The target is an anti-anti-sigma factor from Chitinivorax, or possibly one domain of it. The site is a largely helical surface where aromatic and aliphatic side chains lie beside charged ones.

Target sequence: MQIRTERSDRKMKLILAGYFTFDAYREFKNQYTPLLESGDFSELEIDLGQVEYLDSSALGMLLLLRERMDNKPVVLSNAQGTVKQVLEVANFHHLFTMR

Starting antibody Fv: VH: EVQLVQSGAEVKKPGASVKVSCKASGYNILLYSTYWVRQAPGQGLEWIGEIVALIGFTNFNEKFKSRATLTVDTSTSTAYLELSSLRSEDTAVYYCARDGLTYYWGQGTLVTVSS VL: DIQMTQSPSSLSASVGDRVTITCKASQNIYEVLAWFQQKPGKAPKGLIRSASKLISGVPSRFSGSGSGTDFTLTISSLQPEDFATYYCQQSLYDPVTFGQGTKVEIK

Co-folded model of the target and the binder:
């Protein structure tokens, strides 16, 4: 999985591409942790538009991120096809802002 | 109140294994990384590894990777470190800790390895 | 592996002194640094997270600063109960690594 970070003032965006599975955990955590620790942002967006597949480990990683965000909003954006269906079945629209 | 309570001191011979328990209360152990750290007598802190039970993730300091096993029993909210092929250099206090916004540490478990 | 180098390895100071301990990371860890206090026979206790954020219940005489590779723990007015060894820790990159420790002794 590839991750690209976009930063603008107080908004942070991680653009994920490829397979969001167990093997991505360390890279995903390492990309978002510095953003959280800086403390100078208002929201974090996870762009799923280029994610081809995600599994239960990816759902867990998103839940772990939400816990780390301590009430700051996490946005899941651009989910397509099967990825969108998995998020809906897991009721993630109750836990995250989805758009 | 978050608490981590570890099992009692152990004395082992070289070549044996030890299994240290860490019972968590006040939070959901699935949702946090549990770290294991040791401290040999008179020495600094050394990270052994971590486990994130929700995703089945384990990660180890390469020094311990071949001998260490980390598990979590969610029904008892208990994390375990098992260290095999013990040597005298493994004599240390072993700590569990919860990673997060506030660091919580167990009280430590002395493991003594002597011939 | 990211090496964390503390300076000094030990120091002696009097009650009321300002004590400064430094920690240098071998590469950029942003603000992902914690400080811990450990007294003999006890588990480590968290003091500072995120380089500068004081953990709840920790006296305000403790403060942390820095980012990137260079970090500082300061005790503004040393108290008798501050005799301990202090450790920095980075947790951004695996393996998690600690500094070698700084022992603070009175006199």
């Amino acid at each position: 999985m590839q991750i690209r970070t976009e930063r603008s003032d107080r908004k942070m965006k991680l653009i994920l591409a490829g397979y969001f599975t167990f093997d991505a955990y360390r890279e995903f955590k390492n990309q978002y942790t510095p953003l959280l620790e800086s403390g100078d942002f208002s929201e974090l967006e996870i762009d799923l538009g280029q994610v081809e597949y995600l599994d239960s480990s990816a759902l867990g990683m998103l839940l772990l991120l939400r816990e780390r965000m301590d009430n700051k909003p996490v946005v899941l954006s651009n989910a397509q096809g099967t990825v969108k269906q998995v998020l809906e079945v897991a009721n993630f629209h109750h836990l995250f802002t989805m758009r | 109140e978050v608490q981590l309570v570890q099992s009692g001191a152990e004395v082992k011979k070289p070549g044996a294994s030890v299994k240290v328990s860490c019972k968590a209360s006040g939070y959901n152990i699935l949702l946090y990384s549990t770290y294991w750290v040791r401290q040999a007598p008179g020495q600094g802190l050394e990270w052994i590894g971590e486990i994130v039970a929700l995703i089945g993730f384990t990660n180890f300091n390469e020094k311990f990777k071949s001998r260490a096993t980390l598990t979590v029993d969610t029904s008892t909210s208990t994390a375990y470190l098992e260290l095999s092929s013990l040597r005298s250099e493994d004599t240390a206090v072993y700590y569990c800790a919860r990673d997060g916004l506030t660091y919580y540490w167990g009280q430590g478990t002395l493991v003594t390895v002597s011939s | 592996d990211i090496q964390m180098t503390q300076s000094p390895s030990s120091l002696s100071a009097s009650v009321g002194d300002r004590v400064t301990i430094t920690c240098k990371a071998s590469q950029n860890i942003y603000e992902v640094l914690a400080w811990f206090q450990q007294k003999p026979g006890k588990a480590p206790k968290g003091l500072i997270r995120s380089a500068s954020k004081l953990i709840s219940g920790v006296p305000s005489r403790f403060s942390g600063s820095g980012s990137g590779t260079d970090f500082t723990l300061t005790i503004s007015s040393l108290q008798p109960e501050d005799f301990a060894t202090y450790y920095c820790q980075q947790s951004l990159y695996d393996p998690v690594t600690f500094g070698q420790g700084t022992k603070v002794e009175i006199k």

All structures and binding outcomes here are computed predictions, not measurements. H: and L: mark the binder's heavy and light chains, each numbered sequentially, and unprefixed residues belong to the target. Each variant is made from, and compared with, the best design so far.

## Variant 1

In the starting design, H:Y32 in CDR-H1 hydrogen-bonds to E67, and H:V52 in CDR-H2 rests against L64. Is H:Y32K/H:V52A worth synthesizing if the goal is tighter predicted binding?

Result: Yes, likely worth it, and both changes are kept. The lysine forms a salt bridge with E67, while the smaller alanine only grazes L64. Elsewhere, H:Y35 gains a hydrogen bond to K29 and H:L101 leaves D70. Neither change can be credited alone.

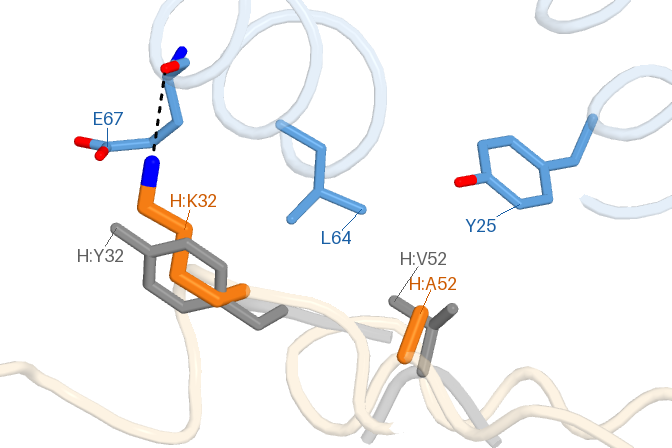
H:Y32K/H:V52A, with old side chains gray, new ones orange, and target residues Y25, L64 and E67 blue. These views use one predicted model apiece and draw its polar contacts as dashes; only those that persist from model to model count as bonds in the text.

## Variant 2

H:F57 in CDR-H2 lies against F22, Y25 and R26, and H:D99 in CDR-H3 just reaches R68. Is H:F57Y/H:D99E expected to keep, gain or lose binding?

Result: It is predicted to gain, and both changes carry forward. Tyrosine keeps a ring against F22 and Y25, and glutamate brushes K29 and R68, although H:Y35 loses its hydrogen bond. The longer acid may better reach these positive residues.

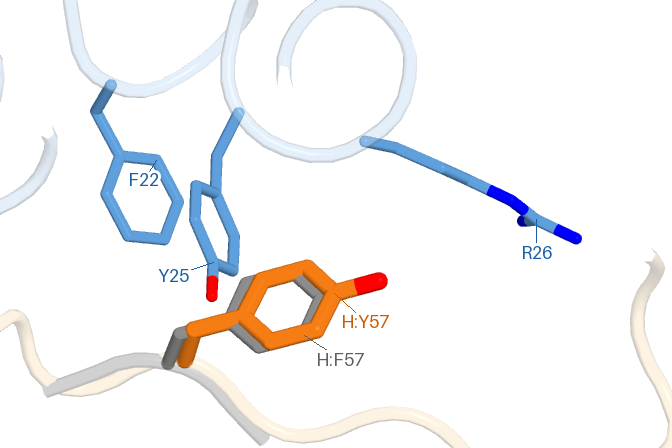
H:F57Y beside target F22, Y25 and R26.

## Variant 3

L:Y30 in CDR-L1 covers P34, and L:S50 in CDR-L2 hydrogen-bonds to E37. Might L:Y30N/L:S50R be expected to bind more poorly?

Result: Yes, much poorer binding is expected. Asparagine finds no lasting contact, and arginine meets P34 instead of pairing with E37. The binder shifts, gaining heavy-chain polar contacts but pulling H:L54 off G60 and L:V32 off T33 and E37. The lost packing probably outweighs the gains.

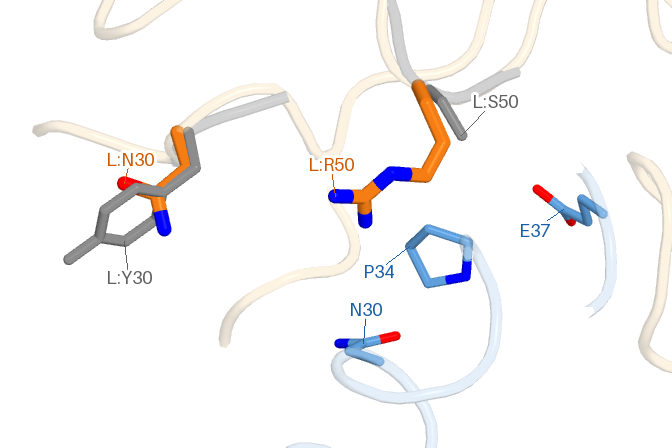
L:Y30N/L:S50R near target N30, P34 and E37, with the old binder laid onto the new pose.

## Variant 4

L:E31 in CDR-L1 skims S38 and E37, the hydrogen-bond partner of L:S50. Is L:E31H/L:S50N worth making for tighter predicted binding?

Result: No, it is predicted to bind far worse. Histidine grazes E37, asparagine bonds to that residue's side chain and backbone, and L:V32 loses T33. These contacts do not explain so large a drop.

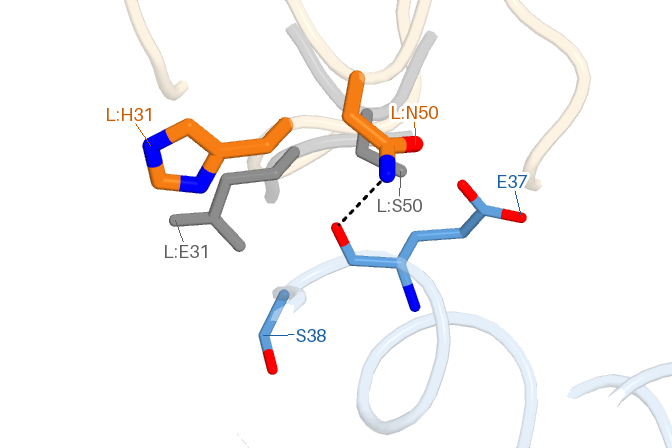
L:E31H/L:S50N beside target E37 and S38.

## Variant 5

H:L31 in CDR-H1 contacts E67, H:A52 grazes Y25 and L64, H:L54 in CDR-H2 covers G60, L63 and L64, and L:Y30 meets P34. Should we expect H:L31F/H:A52G/H:L54Q/L:Y30P to keep, gain or lose binding?

Result: A large loss is predicted. No reliable bound arrangement emerges, so new contacts cannot be read. Polar glutamine may suit the nonpolar patch poorly, and glycine and proline may disturb their loops.

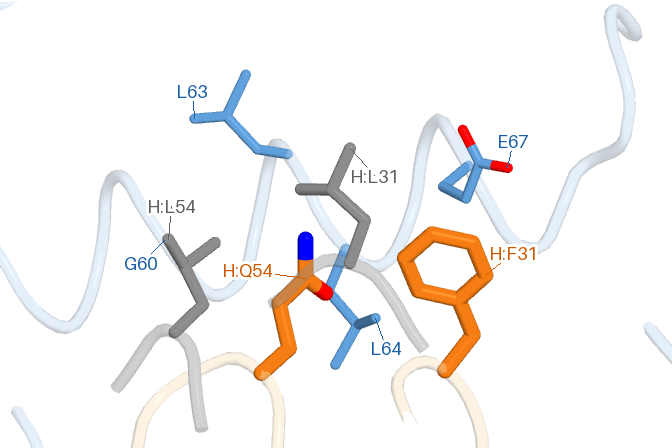
H:L54Q/H:L31F with target G60, L63, L64 and E67.

## Variant 6

H:L30 in CDR-H1 brushes L64, H:L31 contacts E67, H:Y57 lies on F22 and Y25, and L:S50 bonds to E37. Might weaker binding be expected from H:L30R/H:L31D/H:Y57F/L:S50R?

Result: Yes, far weaker binding is expected, and the binder cannot be placed with confidence. Aspartate might repel E67, and L:S50R also appears in variant 3, but no single cause is isolated.

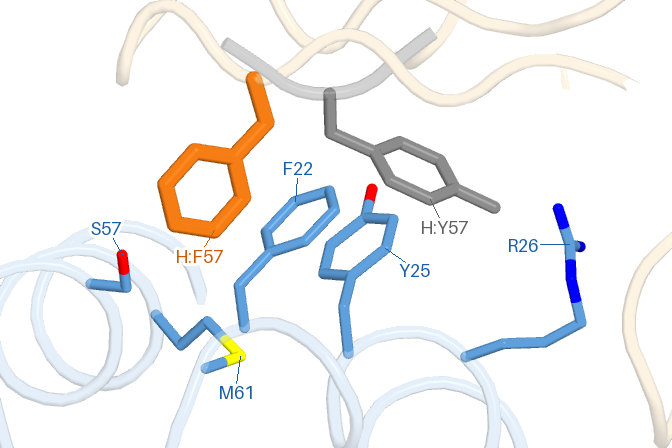
H:Y57F with target F22, Y25 and R26.

## Variant 7

H:I55 in CDR-H2 sits against Y25, G60 and L64, and L:L92 in CDR-L3 against T33 and P34. Do the predictions justify synthesizing H:I55L/L:L92M?

Result: No, it is expected to bind worse. Both positions keep their partners, with leucine adding S57 and M61 and methionine adding N30. The contacts leave the loss unexplained, though side-chain shape may matter more than reach.

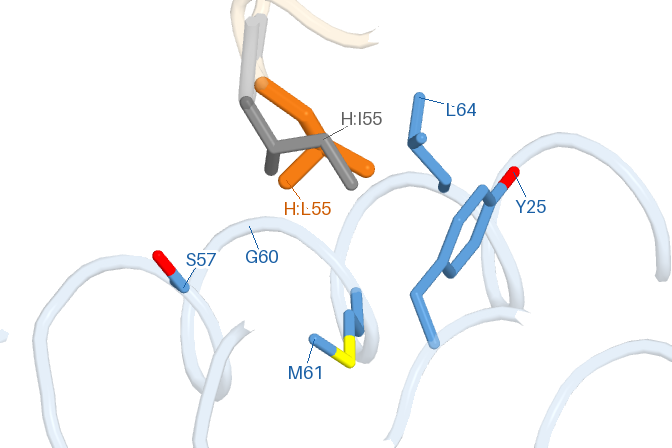
H:I55L among target Y25, S57, G60, M61 and L64.

## Variant 8

H:L30 and H:A52 lightly touch L64, H:L54 covers G60, L63 and L64, and L:K53 in CDR-L2 skims G39. Is binding expected to hold, rise or fall with H:L30H/H:A52V/H:L54F/L:K53R?

Result: It is predicted to fall sharply. Histidine has no stable partner, valine presses on L64, and phenylalanine keeps only G60 and L63. Arginine pairs with D70 but approaches the positive K72. Poorer fit around L64 or charge repulsion could contribute.

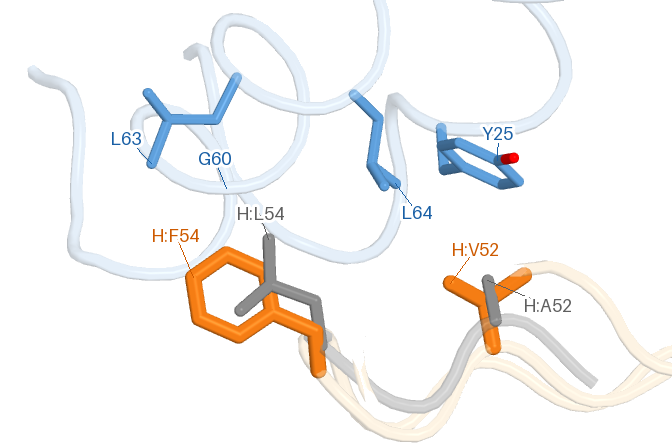
H:L54F/H:A52V near target Y25, G60, L63 and L64.

## Variant 9

H:K32 forms a salt bridge with E67. Might H:K32R be expected to bind more poorly?

Result: No, it is predicted to bind better and becomes the best design so far. Arginine retains the salt bridge and also lies against E67. Its broad, flat guanidinium group plausibly offers more contact surface than lysine's amine.

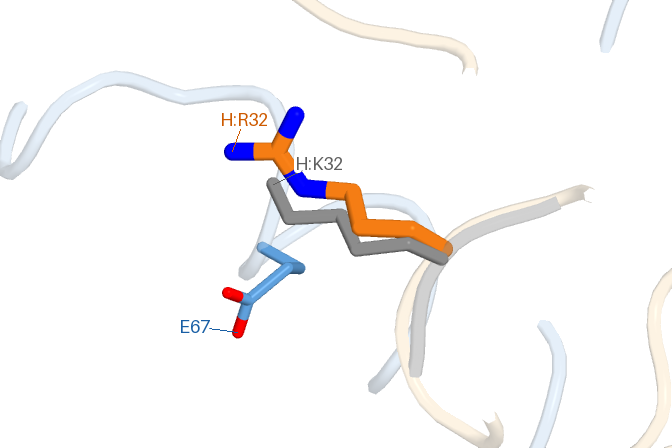
H:K32R beside target E67.

## Variant 10

H:S33 in CDR-H1 grazes K29 and H:G56 in CDR-H2 grazes F22, while H:T102 and H:Y103 in CDR-H3 have no lasting target contact. Is H:S33N/H:G56S/H:T102E/H:Y103Q worth synthesizing for tighter predicted binding?

Result: Yes, better binding is expected, and all four changes are kept. Asparagine hydrogen-bonds to Y25, the other changed positions gain no contacts, and H:I55 now reaches S57. The amide's longer reach is a plausible cause, though it is not tested alone.

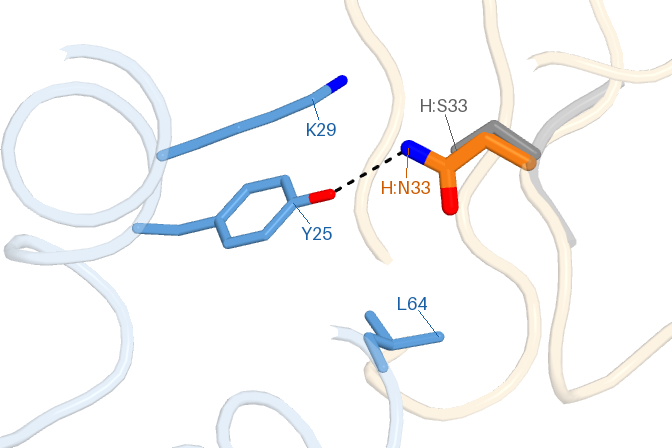
H:S33N near target Y25, K29 and L64.

## Variant 11

H:L30 brushes L64, and L:L92 spans T33 and P34. Is H:L30I/L:L92Y expected to keep, gain or lose binding?

Result: It is predicted to lose binding. Isoleucine still brushes L64, but tyrosine gives up T33. A bulky ring may fit here less well than leucine, even though L:S50 and L:K53 gain hydrogen bonds to the target backbone.

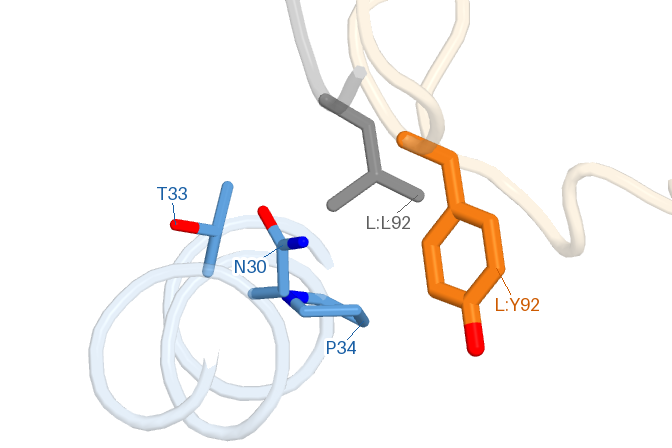
L:L92Y beside target N30, T33 and P34.

## Variant 12

H:Y57 rests on F22, Y25 and R26, and L:Y93 in CDR-L3 skims N30. Should poorer binding be expected from H:Y57R/L:Y93V?

Result: Yes, predicted binding is much poorer. Arginine keeps F22 and Y25 and bonds to the F22 backbone, but loses R26. Valine makes no steady contact, and L:L92 leaves T33. Replacing a ring with a positive charge near R26 may be costly.

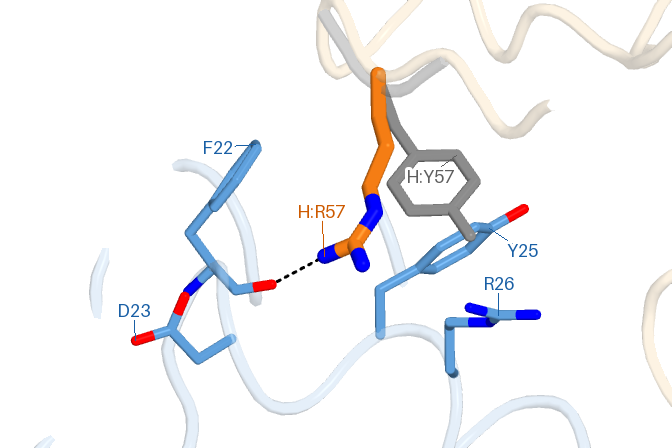
H:Y57R with target F22, D23, Y25 and R26.

## Variant 13

H:L30 grazes L64, H:N33 bonds to Y25, L:S50 bonds to E37, and L:D94 in CDR-L3 pairs with R26. Is H:L30I/H:N33T/L:S50T/L:D94S worth making for higher predicted affinity?

Result: No, it is expected to bind far worse. The Y25 hydrogen bond and R26 salt bridge disappear, and H:R32 loses its E67 salt bridge and sits near the positive R68. L:T50 still bonds to E37 and H:N59 now bonds to R26, but these apparently cannot compensate.

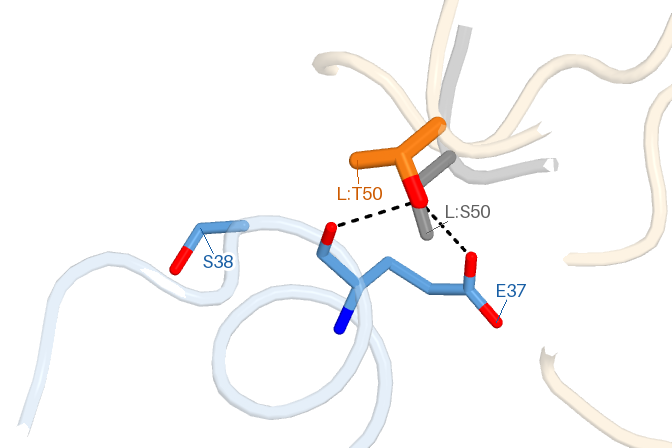
L:S50T beside target E37 and S38.

## Variant 14

The ring of H:Y57 contacts F22, Y25 and R26. Is H:Y57L predicted to preserve, improve or weaken binding?

Result: Weaker binding is predicted. Leucine reaches F22 and Y25 but not R26, while L:K53 gains a bond to the E37 backbone. This single change suggests that a flat ring suits the aromatic patch better than an aliphatic branch.

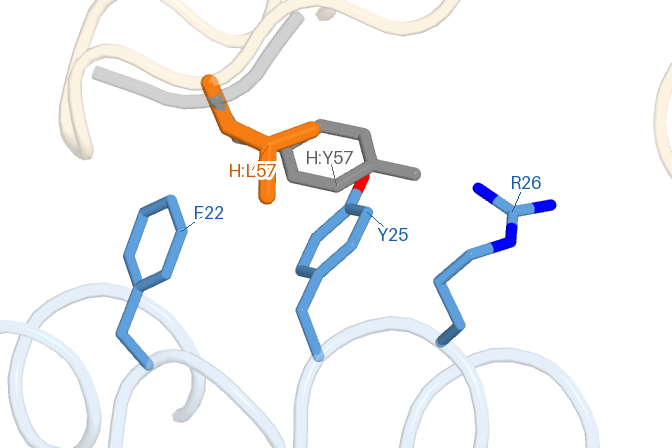
H:Y57L against target F22, Y25 and R26.

## Variant 15

H:N33 and L:S50 hydrogen-bond to Y25 and E37, respectively. Might H:N33F/L:S50T be expected to bind more poorly?

Result: Yes, far poorer binding is expected, and no trustworthy pose is found. Phenylalanine cannot supply asparagine's hydrogen bond and may crowd the site, although threonine could share the blame.

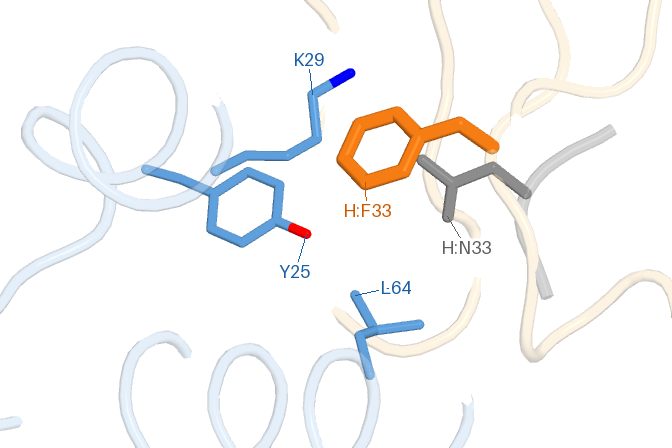
H:N33F with target Y25, K29 and L64.

## Variant 16

H:R32 lies against E67, forming a salt bridge and a hydrogen bond to its backbone. Is H:R32Y worth synthesizing for tighter predicted binding?

Result: Probably not, as computed binding is about unchanged, so arginine stays. Tyrosine hydrogen-bonds to E67, which suggests that a neutral donor can serve here and that charge alone does not explain variant 1.

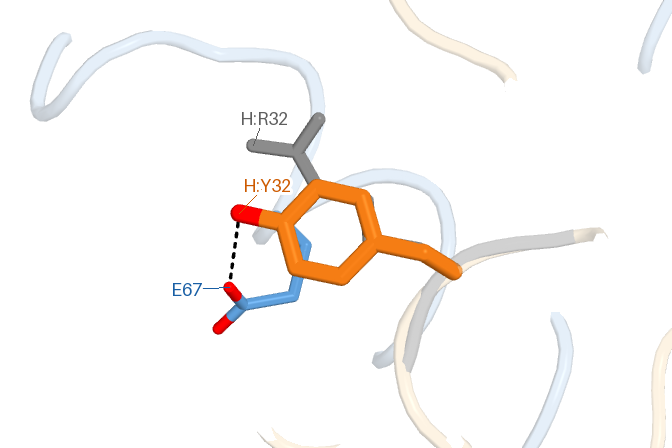
H:R32Y beside target E67.

## Variant 17

H:R32 pairs with E67, and H:E50 in CDR-H2 with K29. Is H:R32Y/H:E50W expected to keep, gain or lose binding?

Result: It is predicted to lose binding. Tyrosine bonds to and rests on E67, tryptophan lies against Y25 and K29, and H:I55 gains M61. Since H:R32Y alone makes little difference, H:E50W is the likely cause, probably because packing cannot replace the K29 salt bridge.

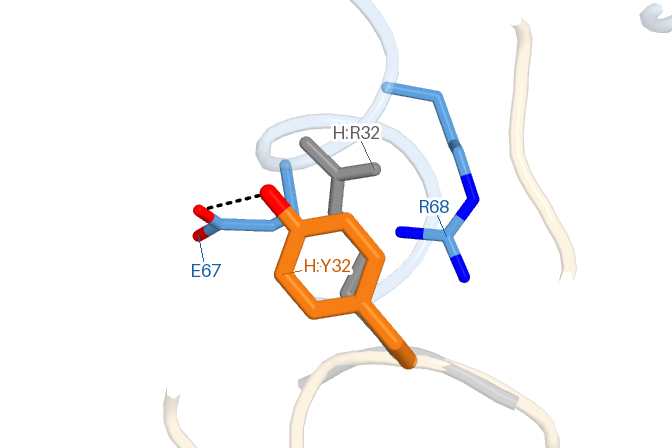
H:R32Y near target E67 and R68.

## What the predictions favor

Variant 10 is the best design overall, with a confidently modelled interface and far better predicted binding than the start. It carries H:Y32R/H:S33N/H:V52A/H:G56S/H:F57Y/H:D99E/H:T102E/H:Y103Q and the original light chain.

Final sequence: VH: EVQLVQSGAEVKKPGASVKVSCKASGYNILLRNTYWVRQAPGQGLEWIGEIAALISYTNFNEKFKSRATLTVDTSTSTAYLELSSLRSEDTAVYYCAREGLEQYWGQGTLVTVSS VL: DIQMTQSPSSLSASVGDRVTITCKASQNIYEVLAWFQQKPGKAPKGLIRSASKLISGVPSRFSGSGSGTDFTLTISSLQPEDFATYYCQQSLYDPVTFGQGTKVEIK

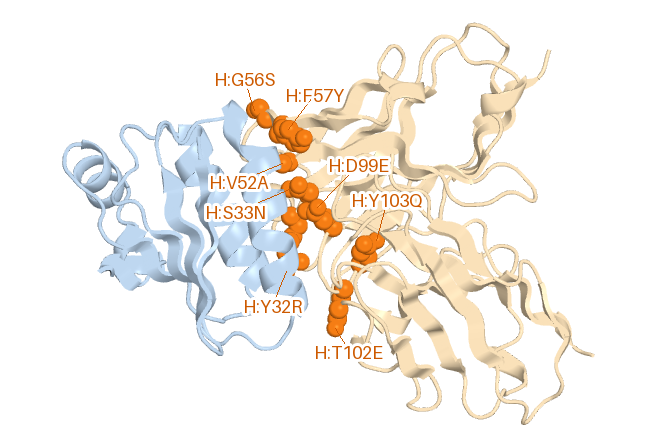
The final complex, with the target pale blue, the binder pale orange, and side chains that differ from the start as orange spheres.

The predictions favor aliphatic side chains, H:L54 and H:I55, over the G60 and L64 patch, and an aromatic ring, H:Y57, against F22, Y25 and R26. On the light chain, L:Y30, L:V32 and L:L92 cover the surface around T33 and P34.

Around this packing, they favor matched polar partners: acidic H:E50 and H:E99 for K29, acidic L:D94 for R26, the amide of H:N33 for Y25, the small hydroxyl of L:S50 for E37, and arginine or tyrosine at H:32 for E67.

They argue most directly against leucine at H:57 and tryptophan at H:50. Every variant replacing L:S50, L:Y30, L:L92, H:L30, H:L31, H:N33 or H:L54 also has poorer predicted binding, but those changes always come in combination, so their individual costs remain uncertain.